The target is the bacterial small ribosomal subunit protein uS5. The site spans strands, helices and loops, mixing lysines and arginines with acidic, aromatic and aliphatic side chains.

Target sequence: MEINRDEFKEVVVNIGRVTKVVKGGRRFRFNALVVVGNKNGLVGFGLGKAKEVPDAIKKAVDDAFKNIIKVNVKGTTIAHDIEHKYNASKILLKPASEGTGVIAGGSARPVIELAGIKDILTKSLGSNNPYNVVRATIDALSRIKA

Starting antibody Fv: VH: QVQLVQSGAEVKKPGSSVKVSCKASGYDVSYHPMHWVRQAPGQGLEWIGYIDSFDGSTEYNQKFKDKATITADESTNTAYMELSSLRSEDTAVYYCARERNLILYWGQGTLVTVSS VL: DIQMTQSPSTLSASVGDRVTITCSASSSVYDVHWYQQKPGKAPKLLIYTTDKLESGVPARFSGSGSGTEFTLTISSLQPDDFATYYCHQYDPSLVTFGQGTKVEVK

Backbone model:
């Protein structure tokens, strides 16, 4: 599959700070969680770690483009219900009629919107950890059948 | 490209412990969950657990919760599984496997033999 | 926990035969993957997401199923296909494998 990055939008979902103990003291490392998508059935997420935020984001974007999935979008929604759990997070996705909008909170919303889904019902259960929620949502969408 | 290379075979006495390594190359070990699966001689595949080393989360098959400890070292890009209180029934090939998009991609396996 | 039961446990077949392996789940699952394993080797992915063929896998392999019943089919068995086959479920519960189906020379 050929990916044209110019057609993709990028959303930074989370920036975390991690303390690294090194010789001579403490250094901060940043981790970044990024979602990329073309709003036409292609979406992915990526992770990046670096000494500085911009570098972490760049790495996360590059990583996201290595992990693009194709989502079977049916019109403005999805074809069927699905649920998926990753770590302590569980996501439920349900089809919705045209005009409902994206009913999603937090970190699931950018995944769904960048996939090109305009109408969907979602529910997030358990941990609200952005990484786990994004991963669970991506994995759920990858399993939607045509 | 992406490779998982496991440590060599081990022969252990009952009651001892063993630590199997799984060195990843071609990707950062913290970007994908790493699973461990065992296969006793002539038997099927049995899932042990995984580590998501990005946030340090682990999940274990309940059968192995008190037997196995899964860790990872980002600086060496290596995952580990330690088995404690070894018994003869722990004799098996142990595989690491990285998960990408819900699919497992396997290392070559490490034979652990437990005999007196 | 979901139990995955494969049938048959052992299958004797000849080159050219159509081979069908079934994987039954103790409760409904969304999808399974199928792996092939030869002696002394790690498992290798054949079919992902129930019916999608992995790159480089011959077209004689196919998968189907839903709910609690899933099938791997080899349309015309080749010498390279004598191996053990495993189904793998990953949702909605923890990872589990079927016990395996050994396909051996008749």
């Amino acid at each position: 599959m050929e990916i044209n990055r110019d057609e993709f939008k990028e959303v930074v979902v989370n920036i975390g700070r991690v303390t690294k103990v090194v010789k001579g003291g403490r250094r901060f490392r940043f981790n970044a969680l990024v979602v990329v998508g073309n709003k036409n059935g292609l979406v992915g997420f990526g992770l990046g770690k670096a000494k500085e935020v911009p570098d972490a984001i760049k790495k996360a974007v590059d990583d996201a483009f290595k992990n693009i999935i194709k989502v079977n979008v049916k019109g403005t929604t999805i074809a069927h219900d699905i649920e998926h759990k990753y770590n302590a997070s569980k996501i439920l996705l349900k089809p919705a009629s045209e005009g409902t909008g994206v009913i999603a909170g937090g970190s699931a919303r950018p995944v769904i919107e960048l996939a090109g889904i305009k109408d969907i019902l979602t529910k997030s259960l358990g941990s609200n950890n952005p990484y786990n929620v994004v991963r669970a949502t991506i994995d759920a969408l990858s399993r939607i059948k045509a | 490209q992406v490779q998982l290379v496991q440590s060599g075979a081990e022969v252990k006495k009952p009651g001892s412990s063993v630590k199997v390594s799984c060195k990843a190359s071609g990707y950062d070990v913290s970007y994908h969950p790493m699973h461990w699966v065992r296969q006793a001689p002539g038997q099927g595949l049995e899932w042990i657990g995984y580590i998501d080393s990005f946030d340090g989360s682990t999940e274990y098959n309940q059968k192995f919760k008190d037997k196995a400890t899964i860790t990872a070292d980002e600086s060496t890009n290596t995952a580990y599984m330690e088995l404690s209180s070894l018994r003869s029934e722990d004799t098996a090939v142990y595989y690491c496997a990285r998960e990408r998009n819900l699919i497992l991609y396997w290392g070559q396996g490490t034979l652990v033999t437990v005999s007196s | 926990d979901i139990q995955m039961t494969q049938s048959p446990s052992t299958l004797s077949a000849s080159v050219g035969d159509r081979v069908t392996i079934t994987c039954s789940a103790s409760s409904s699952v969304y999808d399974v993957h199928w792996y092939q394993q030869k002696p002394g080797k790690a498992p290798k992915l054949l079919i992902y997401t129930t019916d999608k063929l992995e790159s480089g896998v011959p077209a004689r392999f196919s998968g189907s199923g839903s709910g609690t019943e899933f099938t791997l089919t080899i349309s015309s068995l080749q010498p390279d296909d004598f191996a053990t086959y495993y189904c793998h479920q990953y949702d909605p519960s923890l990872v589990t494998f079927g016990q395996g189906t050994k396909v051996e020379v008749k």

All structures and binding outcomes here are computed, and none is measured. Numbering runs sequentially along each chain. Antibody residues are marked heavy or light, and unmarked residues are the target's.

At the start, heavy Y31 lies against L47 and D63, heavy CDR-H2 engages Y86, N87 and Y131, and the light chain meets R143 and K145. Each variant is compared with the template, the best design so far.

Light Y90D/P92G ranks better and becomes the template. In CDR-L3, light Y90 only grazes R143, whereas the aspartate forms a salt bridge with it and adds a hydrogen bond from its own backbone. Light position 92 stays marginal, shifting from E83 toward H84 and K85. The new charge pair plausibly outweighs some lost packing nearby, though the glycine's flexibility may also help.

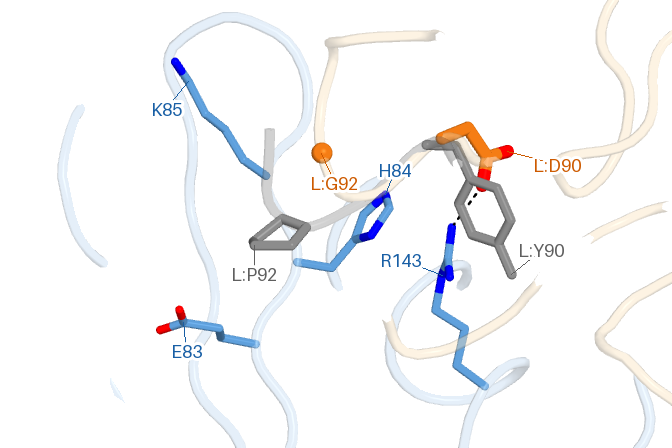
Light Y90D/P92G beside E83, H84, K85 and R143, with old side chains gray, new ones orange and target residues blue. The close-ups each come from a single predicted structure, whose polar contacts are dashed; the discussion ignores those that don't recur across predictions.

Heavy D28N/Y31K sharply decreases predicted affinity. In the template's CDR-H1, heavy D28 pairs with K49, while heavy Y31 packs against L47, K49 and D63 and hydrogen bonds to the L47 backbone. The variant has no reliable docking arrangement, perhaps because it removes both an acid and a ring while placing a positive charge near K49.

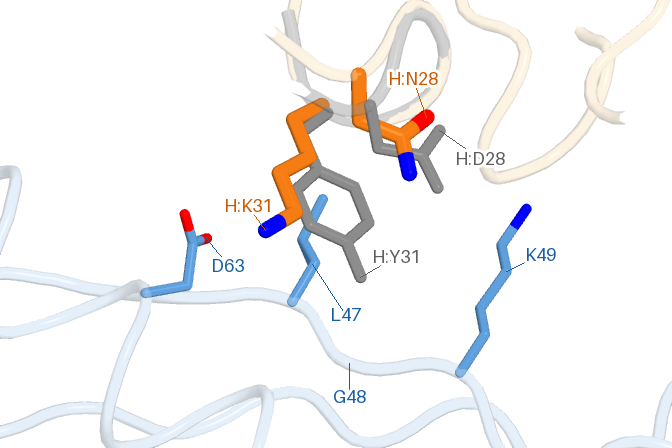
Heavy D28N/Y31K with L47, G48, K49 and D63.

The variant with heavy L102F and light G92P ranks far worse. Heavy L102, in CDR-H3, rests on D139 and R143, but the phenylalanine leaves R143 and lies against R135, I138 and D139. The restored light proline makes no lasting contact. New salt bridges appear elsewhere, yet heavy Y31 loses contacts with K49 and R135, suggesting that the larger ring or the stiffer loop disturbs the fit.

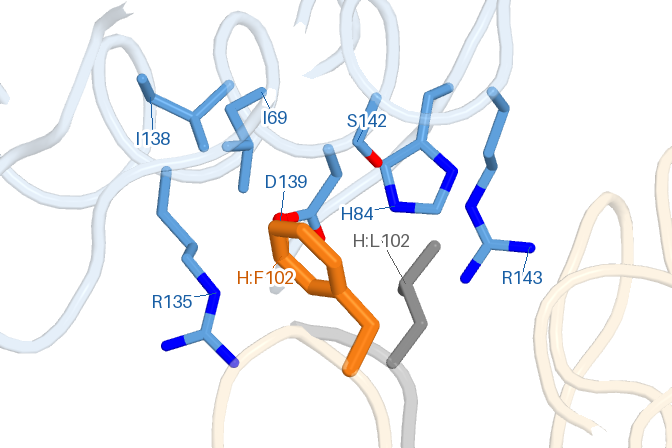
Heavy L102F with I69, H84, R135, I138, D139, S142 and R143.

With heavy S30H and light D90Y, predicted binding is greatly reduced. Heavy S30 hydrogen bonds to K49 in the template, and light D90 pairs with R143. The variant cannot be placed with confidence. Losing the acid is a likely cost, but the starting design accommodates light Y90, so the bulkier histidine may matter too.

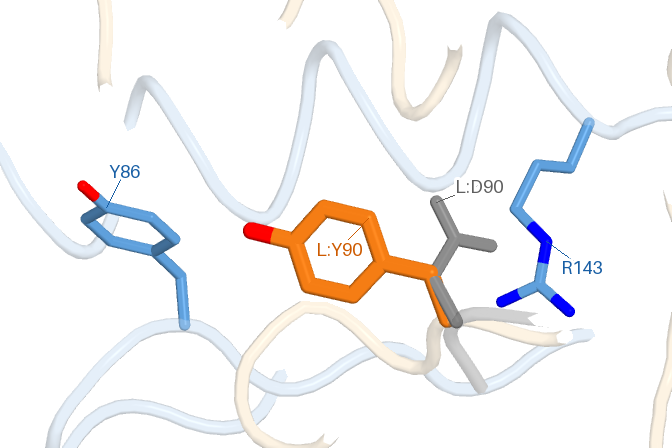
Light D90Y with Y86 and R143.

Heavy S30N with light D31S also ranks much worse. Light D31, in CDR-L1, forms salt bridges with R143 and K145, which the neutral serine only skims. The asparagine likewise loses the hydrogen bond from heavy S30 to K49. Weaker pairing with basic residues on both sides of the site probably explains the result.

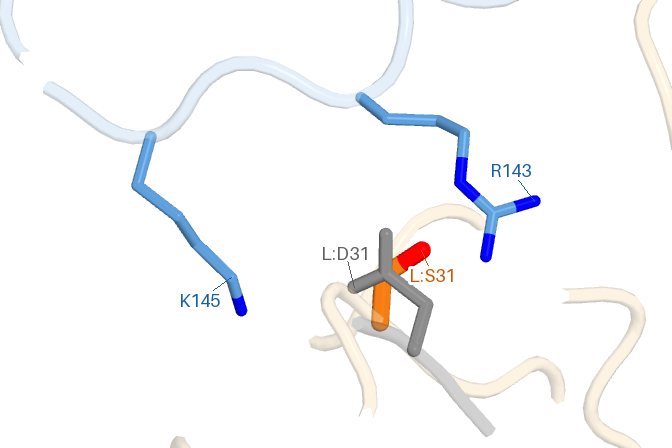
Light D31S with R143 and K145.

Predicted affinity decreases steeply for heavy F54I with light D31A. Heavy F54, in CDR-H2, lays its ring against N31, L47 and Y131, a patch that a branched isoleucine may cover less well. Alanine cannot keep the salt bridges of light D31. No dependable complex emerges, and either change could be responsible.

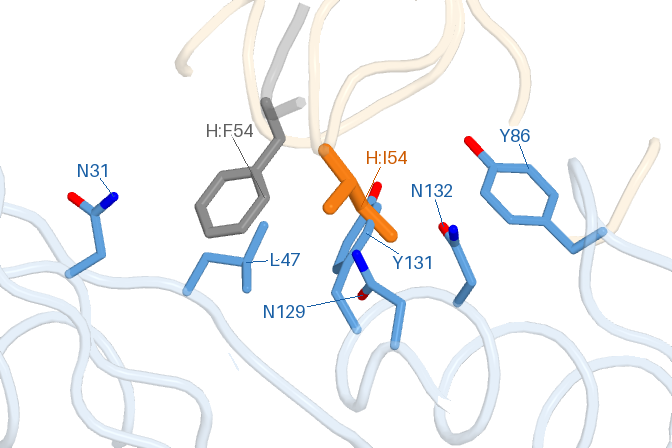
Heavy F54I, laid onto the template's pose, with N31, L47, Y86, N129, Y131 and N132.

Heavy P33A with light D90G ranks far below the template. Heavy P33 packs against Y86 and R135 and may stiffen CDR-H1, while light D90 supplies a charge partner for R143. Both replacements are smaller and more flexible, and the binder's position becomes uncertain.

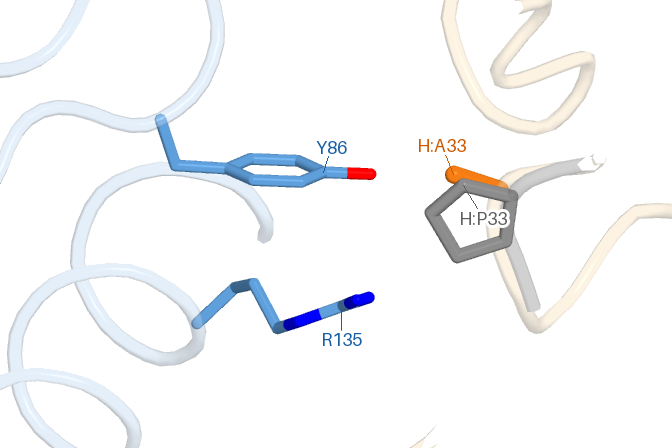
Heavy P33A with Y86 and R135.

For heavy Y31D with light D31L, predicted binding is strongly reduced. Aspartate lacks the broad surface that heavy Y31 presents to L47 and K49, and it could be repelled by D63. Leucine offers no charge to R143 or K145. These are inferences from the template, since the variant has no trustworthy pose.

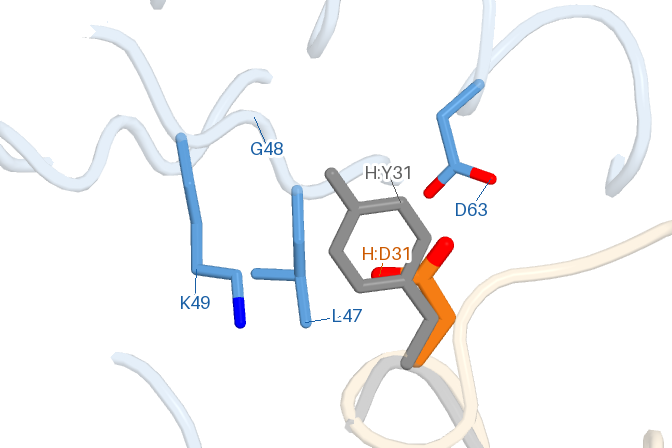
Heavy Y31D, laid onto the template's pose, with L47, G48, K49 and D63.

Heavy S30R/R100Y ranks far worse. Arginine replaces the small hydrogen-bonding partner of K49 with a long side chain of like charge. Heavy R100, in CDR-H3, has only slight contact with K66 and N67, so repulsion at heavy position 30 is the readier explanation. The placement is too uncertain to rule out the tyrosine.

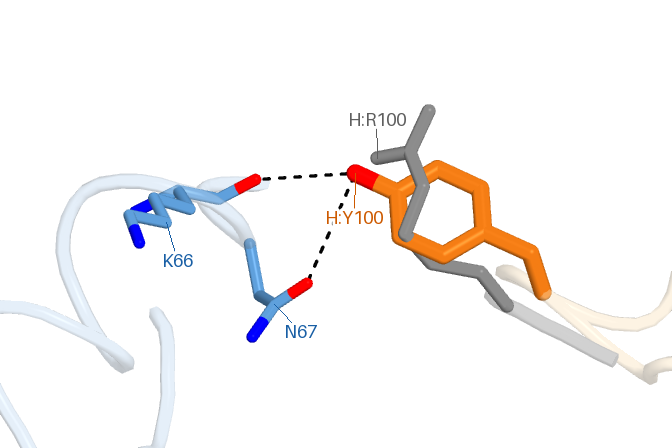
Heavy R100Y with K66 and N67.

Heavy H32Q with light K52R increases predicted affinity, and both are carried forward. Light K52, in CDR-L2, has no persistent contact, but the arginine hydrogen bonds to the S142 backbone, a task suited to its guanidinium group. The glutamine gives up the faint contacts of heavy H32 with N67 and R135. Heavy R100 and heavy N101 now engage N67, and heavy Y31 bonds to the K49 backbone, so the gain may be partly indirect.

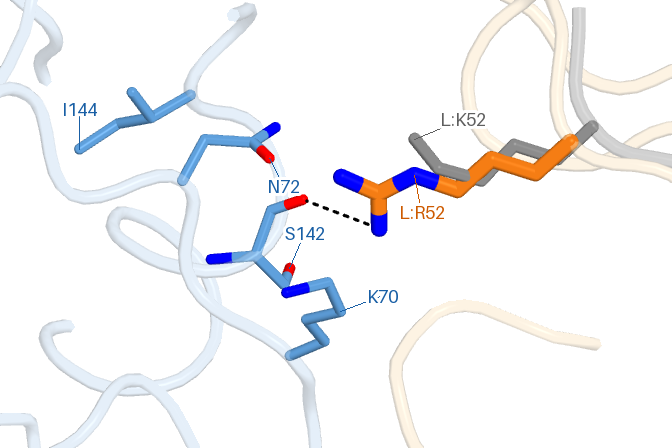
Light K52R with K70, N72, S142 and I144.

Heavy R100Q/L102T ranks worse. The glutamine keeps the arginine's hydrogen bond to the K66 backbone and trades packing on N67 for a hydrogen bond. The shorter, more polar threonine retains the leucine's contact with D139 but loses R143. Light D31 also loses its salt bridge to R143, suggesting that the leucine helps hold this arginine in place.

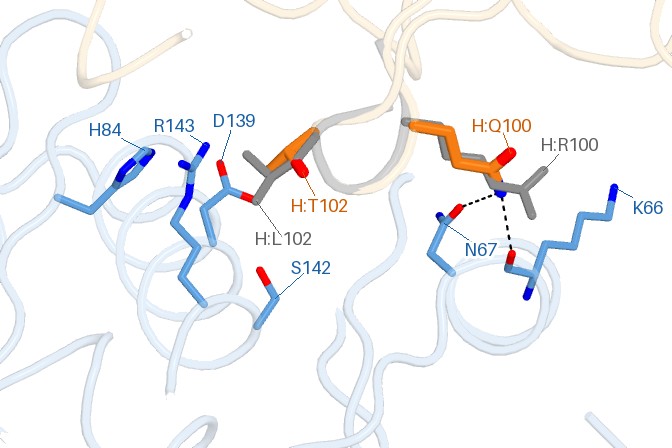
Heavy R100Q/L102T with K66, N67, H84, D139, S142 and R143.

Predicted binding is improved by heavy R100Q with light D91Y, giving a new template. The glutamine again bonds to N67 and the K66 backbone, without putting a positive charge beside that lysine. Light D91, by now only loosely near R143, becomes a tyrosine that hydrogen bonds to E83, and light Y30 also packs on E83. A few contacts are lost elsewhere. Because heavy R100Q appears in both variants, the threonine is the likelier cause of the previous decline, although the glutamine's own effect is not isolated.

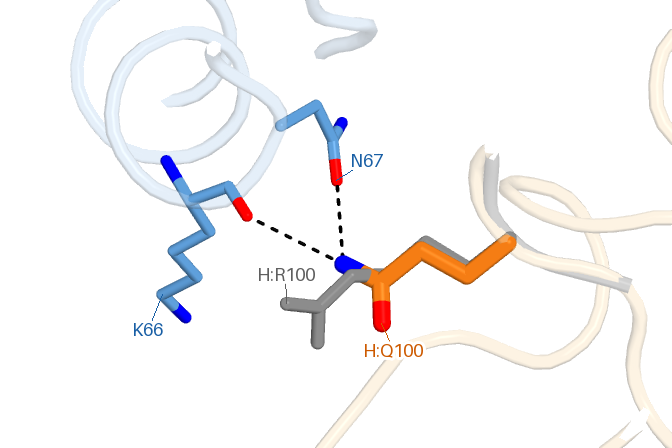
Heavy R100Q with K66 and N67.

Heavy L102W with light S93D ranks much worse. The tryptophan spreads over I69, I138, D139 and S142 but leaves R143, and heavy N101 loses its bond to the N67 backbone. In CDR-L3, the aspartate gains a salt bridge to K85 where light S93 had no regular partner. As with phenylalanine, a large ring at heavy position 102 may distort the fit despite making new contacts.

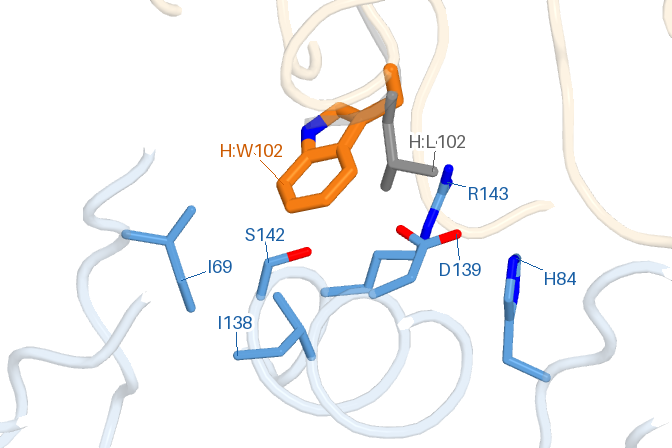
Heavy L102W with I69, H84, I138, D139, S142 and R143.

Predicted affinity decreases with heavy Q32S/Y50M. Heavy position 32 is peripheral with either side chain. Heavy Y50, in CDR-H2, hydrogen bonds to N87, whereas methionine has no hydroxyl and only brushes Y86. That lost bond is the most apparent cost.

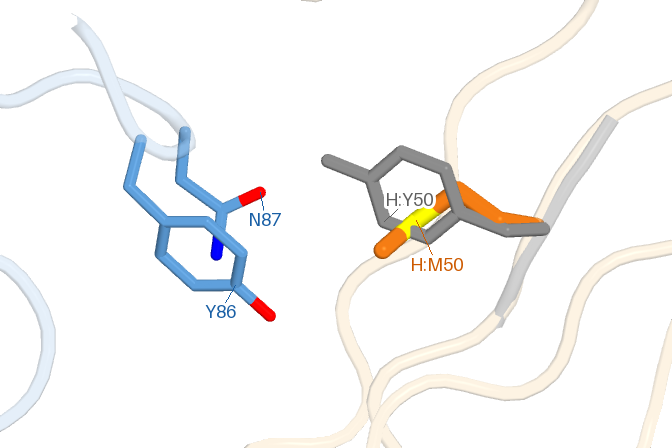
Heavy Y50M with Y86 and N87.

Light D31E/D51I greatly reduces predicted binding. Glutamate keeps the charge that light D31 offers R143 and K145, but adds length. Isoleucine removes a CDR-L2 acid that lies at the fringe of K145. With no convincing pose, it is unclear whether the cause is salt-bridge geometry or a less negative surface.

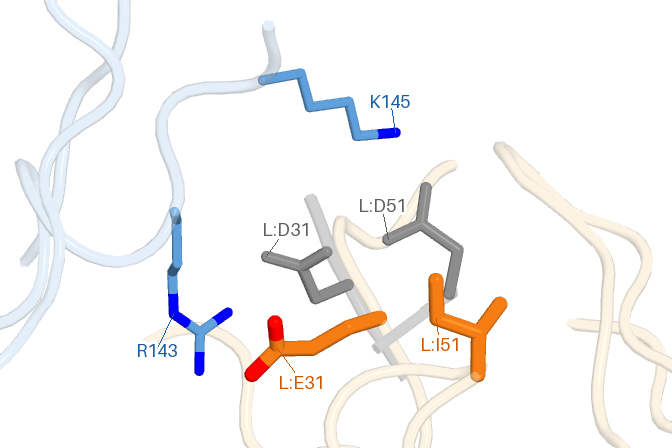
Light D31E/D51I with R143 and K145.

Heavy N101S with light D31W ranks far worse. Heavy N101 bonds to the N67 backbone and packs on I69, which serine may be too short to reach. Tryptophan puts a bulky neutral ring where light D31 pairs with R143 and K145. The variant does not settle into a credible binding mode.

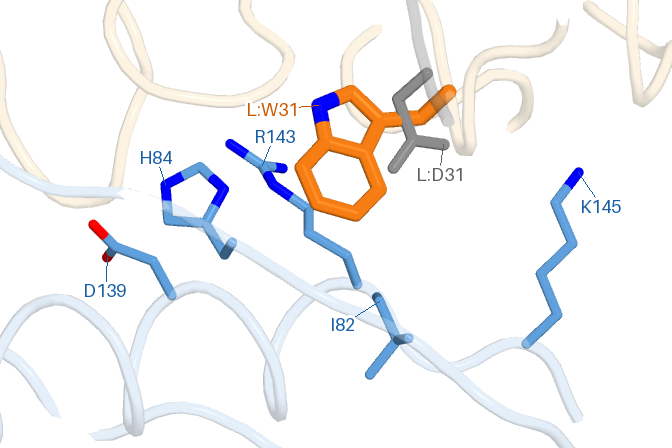
Light D31W with I82, H84, D139, R143 and K145.

The best design carries heavy H32Q/R100Q and light K52R/Y90D/D91Y/P92G. It ranks far better than the start, and its interface is predicted with confidence.

Final sequence: VH: QVQLVQSGAEVKKPGSSVKVSCKASGYDVSYQPMHWVRQAPGQGLEWIGYIDSFDGSTEYNQKFKDKATITADESTNTAYMELSSLRSEDTAVYYCAREQNLILYWGQGTLVTVSS VL: DIQMTQSPSTLSASVGDRVTITCSASSSVYDVHWYQQKPGKAPKLLIYTTDRLESGVPARFSGSGSGTEFTLTISSLQPDDFATYYCHQDYGSLVTFGQGTKVEVK

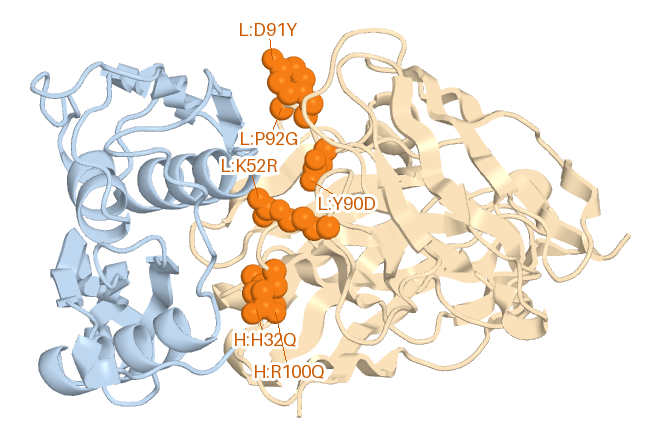
The final complex, with the target pale blue, the binder pale orange and side chains that differ from the start as orange spheres.

The predictions favor acids facing the target's basic residues: light D31 at R143 and K145, light D90 at R143, and heavy D28 and framework heavy E74 at K49, with a small serine at heavy position 30. They favor rings at heavy Y31 and heavy F54 over the surface around L47, proline at heavy position 33 against Y86 and R135, and a medium-sized aliphatic residue at heavy position 102. Hydrogen bonds complete the interface, from heavy Y50 to N87, heavy D52 to Y86 and Y131, heavy Q100 and heavy N101 to N67, light Y91 to E83, and light R52 to the S142 and I144 backbone.

The modelled results argue against positive charge near K49, large rings or threonine at heavy position 102, and replacing light D31, even with glutamate. Every mutation is tested with a partner, so these preferences are firmest where several variants agree.